The target, a dinitrogenase iron-molybdenum cofactor biosynthesis protein from Desulfovibrionales, has this sequence: MKVAIPTVGTRVDEHFGHARTFTIFALNDANEVIEEETFFPPSGCGCKSTVGVTMQAKGVSIMLAGNIGQGAINKMAEHGITVIRGCEGEIRDVLTRWTNGEIKDQNILCNHEGCTH

The starting design is a 92-residue minibinder: NLFRELIRVAREIIRNPSERRRVVRQLKRMLRRMKRYRRRNRRRLSEEQEWLIEVIIDAIESAIYWAERGRRRFLRKAVRILIRYLRRLREQ

Here is the predicted structure of the unmutated complex.
């Protein structure tokens, strides 16, 4: 399983819309990090990178993001990527908390009642 | 003109974020106006302007999400990004 985090230095980028760096972690079945990769979206004026396509090609299925708009979330979902928003702090800490079940998308418990979007 | 008004409203939201229905209404109106601006000016926008608008729209959408959930700290963070990028777009 691979998890991507928009990153500035060692911390979660506070806003997906201007992210220029992503950290990709590969996890084994015990949720241990076995590989770490840094991805820099293709550059250009206005940055027109297709982050979803690239992340899908790299096998990413989860993104742990800070602020992110619904349009970007929908685009990631088109590429099989589930986004958890509202993350902040050190990317390793965020990853560990997520693997321990300590982070959930805000107001979504993922239950039988149909989580609100 | 447009951007000055949007910046003024965004600053008001930071100062007075507690009335959820008003804040959501204001943000949704901003989103519609930004999307209309992008559509009406598509052929005249530079690549930088298009990117700035994409960041702005993403920030407004994020702000709406947090406002609907009463998450004031996250709302303010999204609105600060919104103001920063509105100012940059206005300077174009």
């Amino acid at each position: 399983m691979k998890v991507a985090i928009p990153t500035v230095g060692t911390r979660v980028d506070e806003h997906f819309g201007h992210a220029r760096t992503f950290t990709i972690f590969a996890l084994n079945d015990a949720n241990e990090v076995i590989e770490e990769e840094t991805f820099f979206p293709p550059s250009g004026c206005g940055c027109k990178s297709t982050v979803g396509v690239t992340m899908q090609a790299k096998g990413v299925s989860i993104m742990l993001a800070g602020n992110i708009g619904q349009g970007a979330i929908n685009k990631m979902a088109e590429h099989g990527i589930t986004v958890i928003r509202g993350c902040e702090g050190e990317i390793r800490d965020v990853l560990t908390r997520w693997t321990n079940g300590e982070i959930k998308d805000q107001n979504i418990l993922c239950n039988h009642e149909g989580c609100t979007h | 003109n447009l951007f000055r008004e949007l910046i003024r409203v965004a600053r008001e939201i930071i100062r007075n974020p507690s009335e959820r229905r008003r804040v959501v209404r204001q943000l949704k109106r901003m989103l519609r106006r930004m999307k209309r601006y992008r559509r009406r000016n598509r052929r005249r926008l530079s690549e930088e302007q298009e990117w700035l608008i994409e960041v702005i729209i993403d920030a407004i959408e994020s702000a709406i999400y947090w406002a609907e959930r009463g998450r004031r700290r996250f709302l303010r963070k999204a609105v600060r990004i919104l103001i920063r990028y509105l100012r940059r777009l206005r300077e174009q």

The site consists mostly of target loops, around H15, G17 and H18, around N67 and G69, and around G86 and E88. Its glycines leave backbone open to hydrogen bonding and close packing. The binder covers it with helices 3 and 4, and every mutation below is in the binder. All structures, and all verdicts on binding, come from computation rather than measurement.

What do Y65→F and W66→Q do on helix 3? Y65 lies against target R85 and hydrogen-bonds to target D105, while W66 bonds to the target's N67 and touches its R85, G86 and Q106. Predicted affinity rises, and this variant becomes the current lead. F65 keeps the contact with target R85, and Q66 the bond to target N67. Binder S62 shifts its hydrogen bonding to the backbone of target I68 and G69, so the helix may sit better, though neither mutation can be credited alone.

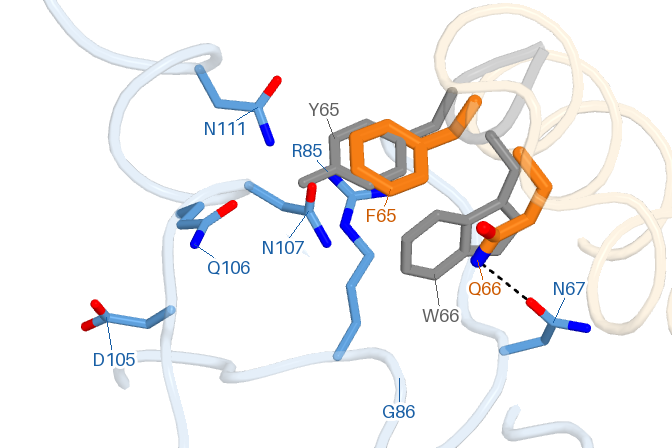
Y65→F and W66→Q, with old side chains gray, new ones orange, and target residues including N67, R85 and D105 blue. Only one of the repeated predictions is pictured each time, with dashes for its possible hydrogen bonds; the text counts only contacts that most of the models share.

How do V55→S and R73→Y fare? V55, on helix 3, rests on target G17 and H18, and R73, on helix 4, forms a salt bridge with target E88. Predicted affinity falls sharply, and no reliable binding pose emerges. Giving up both a nonpolar contact and a charge pair is a plausible cause.

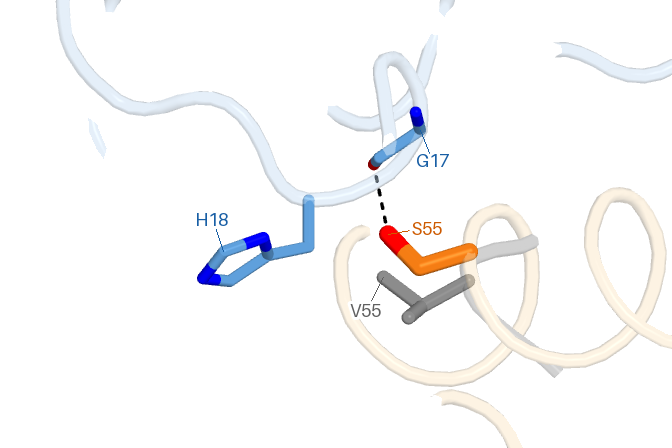
V55→S beside target G17 and H18.

What about S62→Q, R69→I and R73→H? S62 fits against target N67 and bonds to the backbone just beyond it, R69 grazes target C110, and R73 pairs with target E88. There is a large fall in predicted affinity, and the binder cannot be placed with confidence. Glutamine may be too long for the serine's niche, although the salt-bridging arginine is also gone again.

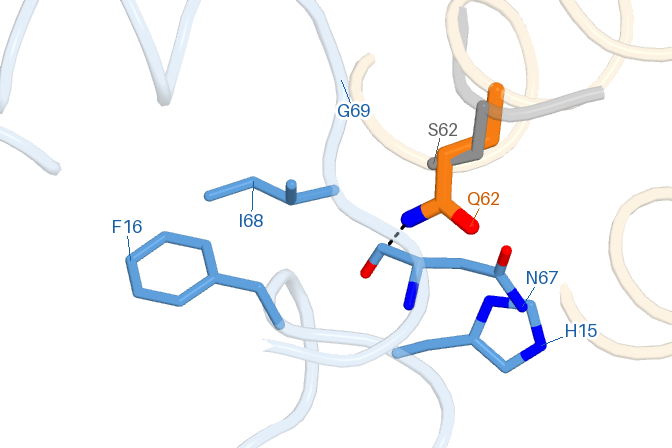
S62→Q near target N67, I68 and G69.

Does W51→Y make a difference? This helix 3 tryptophan leans on target H18 and G44. Predicted affinity holds about level, and the current lead keeps W51. The tyrosine retains only target G44, while binder I81 picks up contact with target H18, which may offset the smaller ring.

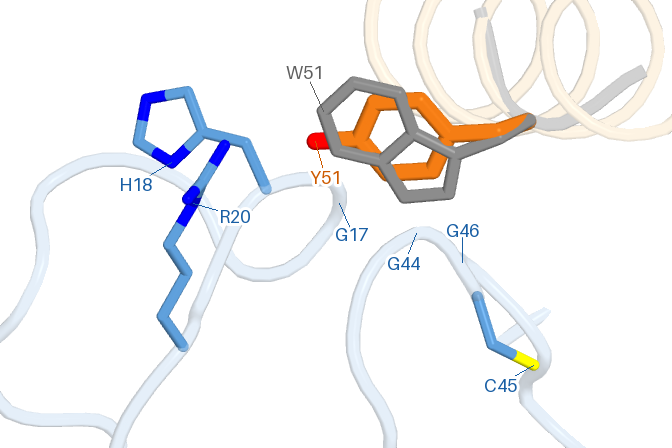
W51→Y near target H18 and G44.

What follows from Q66→W, R72→E and F74→W? Q66 bonds to target N67. On helix 4, R72 has no steady partner, while F74 touches target G86 and E88 and bonds through its backbone to target N67. The result is a rise in predicted affinity, and all three mutations are carried forward. W74 spreads over target G66, N67, G86, C87 and E88. The restored W66 bonds to target N67 and regains target R85 and G86, and E72 stays unengaged. Broad rings probably suit these glycine-bearing loops, but their separate contributions are unknown.

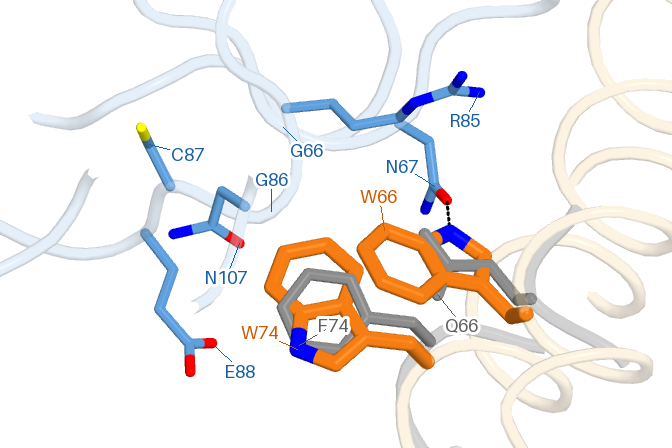
F74→W and Q66→W with target G66, N67 and R85 through E88.

How does the current lead respond to D58→T, A59→L and R73→N? D58, on helix 3, hydrogen-bonds to target H15 and the backbone of target G69, and touches target I68. A59 brushes target H15, and R73 pairs with target E88. Predicted affinity falls steeply, leaving no trustworthy pose. Removing the aspartate's carboxylate, crowding by leucine or losing the salt bridge could each be responsible.

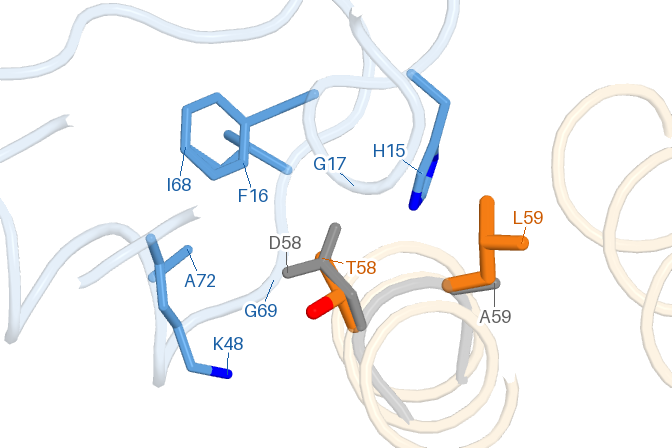
D58→T and A59→L, laid onto the earlier design's pose, near target H15, I68 and G69.

What happens with A59→T and A78→L? The alanines, on helices 3 and 4, only skim target H15 and N67, respectively. Predicted affinity falls a long way. L78 now presses on target N67 and T59 has no steady contact, while binder D58 and S62 lose their bonds to target H15 and N67. The added bulk seems to disturb the neighboring polar contacts.

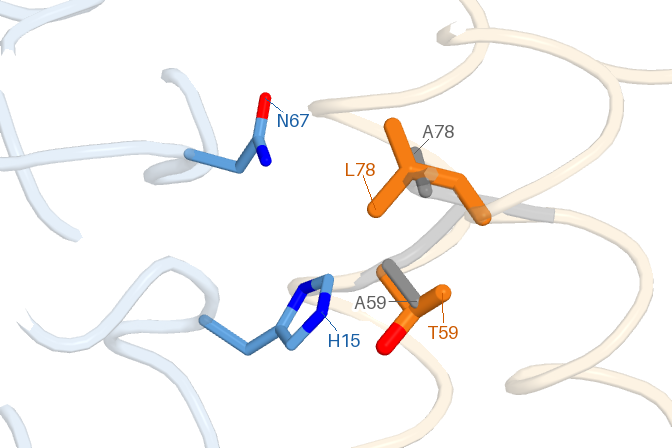
A78→L and A59→T with target H15 and N67.

And V55→L, D58→I and W74→R? V55 touches target H18, D58 bonds to target H15 and G69, and W74 spans the target loops carrying N67 and G86. This variant falls far below the current lead in predicted affinity, and its pose is uncertain. Isoleucine cannot make the aspartate's hydrogen bonds, and arginine probably replaces the broad ring poorly, even with target E88 nearby.

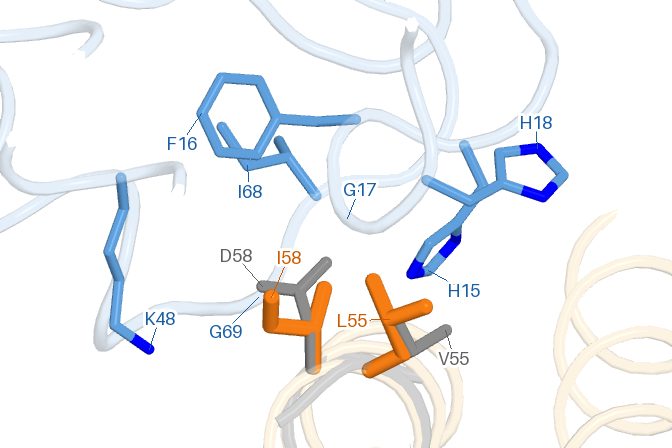
D58→I and V55→L, laid onto the earlier design's pose, near target H15, H18 and G69.

What comes of D58→E, R69→K and Y85→R? D58 bonds to target H15 and G69, and R69 lightly touches target Q106 and the target's tail. Y85, on helix 4, both rests on and bonds to target H18. Predicted affinity falls heavily. E58 instead bonds to the backbone of target G17 and forms a salt bridge with target K48, while K69 and R85 make only glancing contacts. Keeping the charge at 58 may not be enough if the reach changes, though losing the tyrosine could also matter.

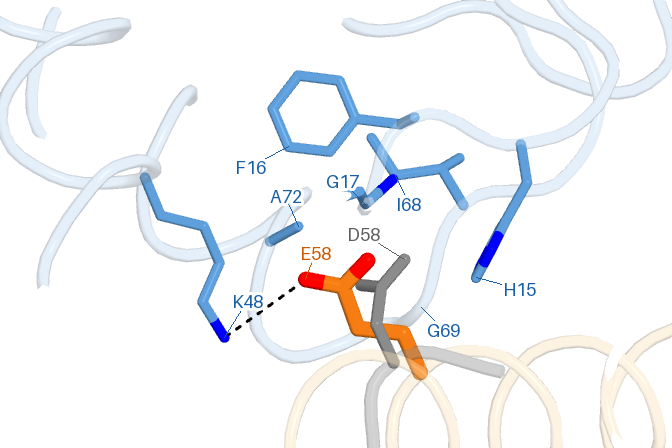
D58→E among target H15, G17, K48 and G69.

Where do E54→K and D58→P take the design? E54, on helix 3, pairs with target K48, and D58 bonds to target H15 and G69. A steep fall in predicted affinity follows, with no dependable pose. Lysine would face a like charge, and proline probably distorts the helix as well as removing the carboxylate.

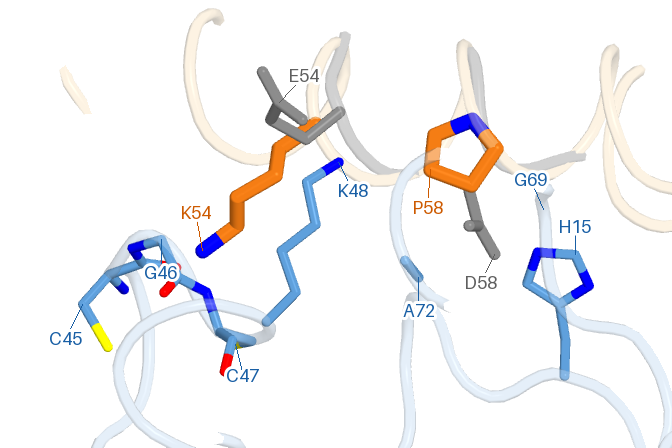
D58→P and E54→K, laid onto the earlier design's pose, near target H15, K48 and G69.

What is the effect of E61→R and F65→M? E61, on helix 3, lies over target G69 and bonds to the backbone of target Q70 and G71. F65 touches target R85 and C110. Predicted affinity falls sharply, and the binder's placement is unresolved. The glutamate probably accepts bonds from backbone NH groups exposed at the start of a target helix, a role arginine cannot fill. The lost aromatic ring may add to the cost.

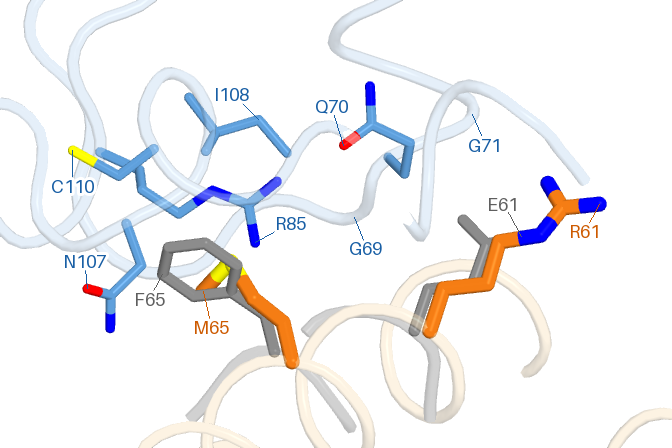
E61→R and F65→M with target G69, Q70, G71 and R85.

What does I81→F do by itself? This helix 4 isoleucine sits against target H15. Predicted affinity rises, and F81 joins the current lead. Its ring reaches both target H15 and H18, while binder D58 gives up its bond to target H15 and gains contact with target G17. The gain belongs to this one mutation, probably because a flat aromatic side chain covers the histidine pair better.

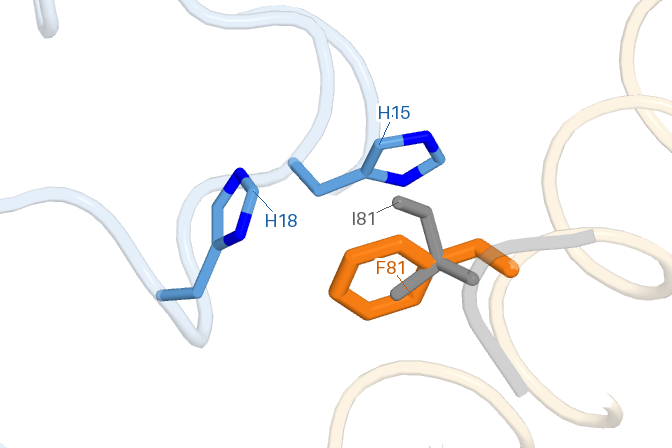
I81→F with target H15 and H18.

How do W51→H, R69→I and W74→M compare? W51 rests on target H18, R69 grazes target N107, and W74 covers the target's N67 and G86 loops. Here predicted affinity falls. H51 and M74 make only faint contacts, and I69 makes no steady one. Since position 51 tolerates tyrosine, lost coverage at 74 is the likelier cause, though it is not isolated.

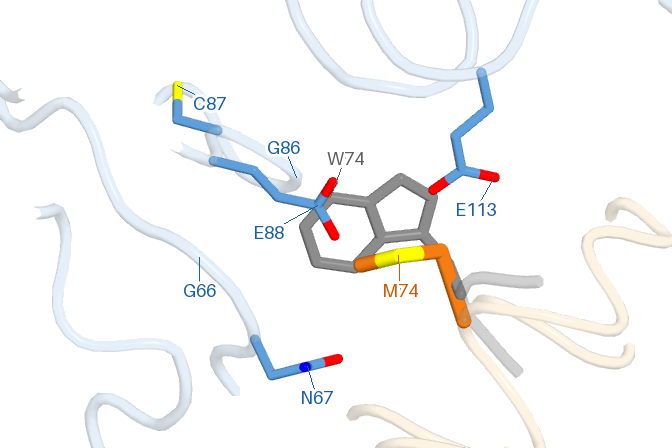
W74→M near target N67, G86 and E88.

What if D58→S, F81→Q and Y85→T come together? D58 now bonds to the backbone of target G17 and G69, F81 covers target H15 and H18, and Y85 bonds to target H18. The fall in predicted affinity is large. Q81 still touches both histidines and T85 keeps its bond, but S58 holds only target G69. The broken link between two target loops and the missing aromatic surface may both contribute.

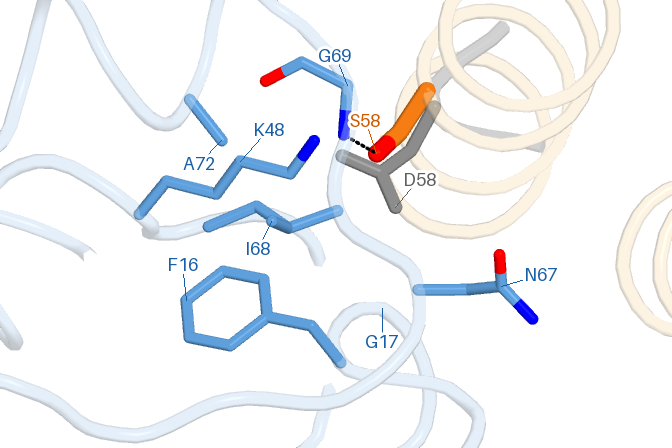
D58→S near target G17, I68 and G69.

How about D58→P, E61→Y and R69→K? D58 bonds to the target backbone at G17 and G69, E61 does so at target Q70 and G71, and R69 brushes target N107. Predicted affinity falls far, and no convincing pose is found. Both backbone-binding carboxylates are gone, which probably unseats helix 3, and proline may bend it too.

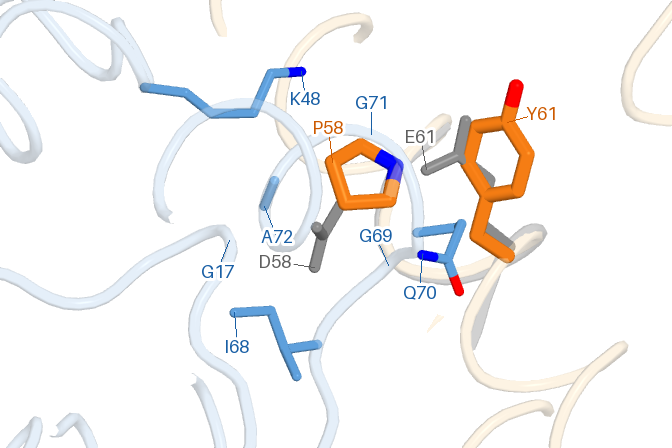
D58→P and E61→Y, laid onto the earlier design's pose, near target G17, G69, Q70 and G71.

What do F65→D and R71→M bring? F65 lies against target R85 and N107. R71, in the loop between helices 3 and 4, touches target G114 and C115 and bonds to the former's backbone. Predicted affinity falls. D65 forms a salt bridge with target R85, but M71 has no steady partner, and binder R69 now sits near the like charge of target R85. The new charge pair apparently does not repay these costs.

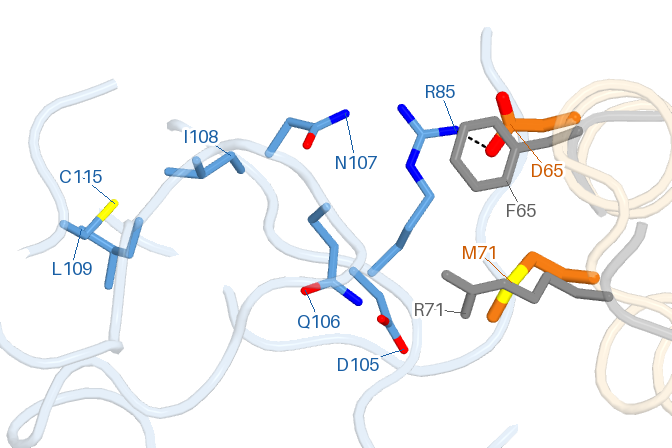
R71→M and F65→D with target R85, N107 and C115.

The best design overall is the I81→F variant, with predicted affinity far above the start. It carries Y65→F, R72→E, F74→W and I81→F, with position 66 back to tryptophan: NLFRELIRVAREIIRNPSERRRVVRQLKRMLRRMKRYRRRNRRRLSEEQEWLIEVIIDAIESAIFWAERGRERWLRKAVRFLIRYLRRLREQ

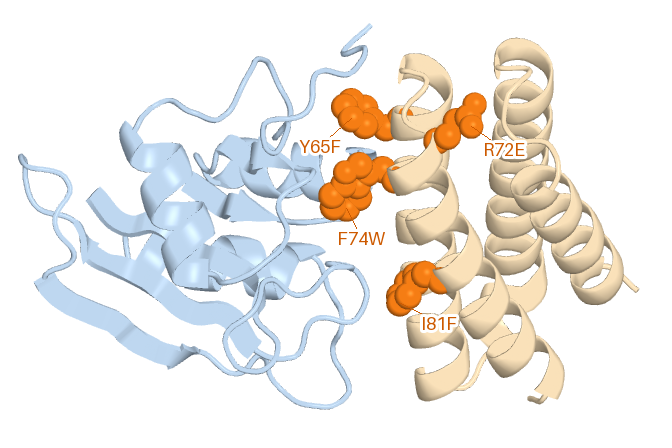
The whole final complex, with the target pale blue, the binder pale orange and side chains that differ from the start as orange spheres.

Against this target, the predictions favor a polar center flanked by aromatic rings. On helix 3, the binder's D58 and E61 offer carboxylates to the target backbone at G17 and G69 through G71, and the binder's small S62 bonds to target N67 and I68. Every variant that replaces one of these three is predicted to bind far more weakly, although each carries other mutations too.

Around that center, the clearest preference is for phenylalanine at binder position 81, over target H15 and H18. Combined mutations also support tryptophan at 74, across the target's N67 and G86 loops, and a ring at 65, beside target R85. The best design also keeps V55 on target G17, Y85 on target H18 and R71 on target G114. Its charges complement the target's, with binder E54 facing target K48 and binder R73 and K77 facing target E88. Position 51 accepts tryptophan or tyrosine. The predictions argue against proline in helix 3, enlarging binder A59 and A78 together, reversing the interface's acidic charges, and trading its aromatic rings for flexible or charged side chains.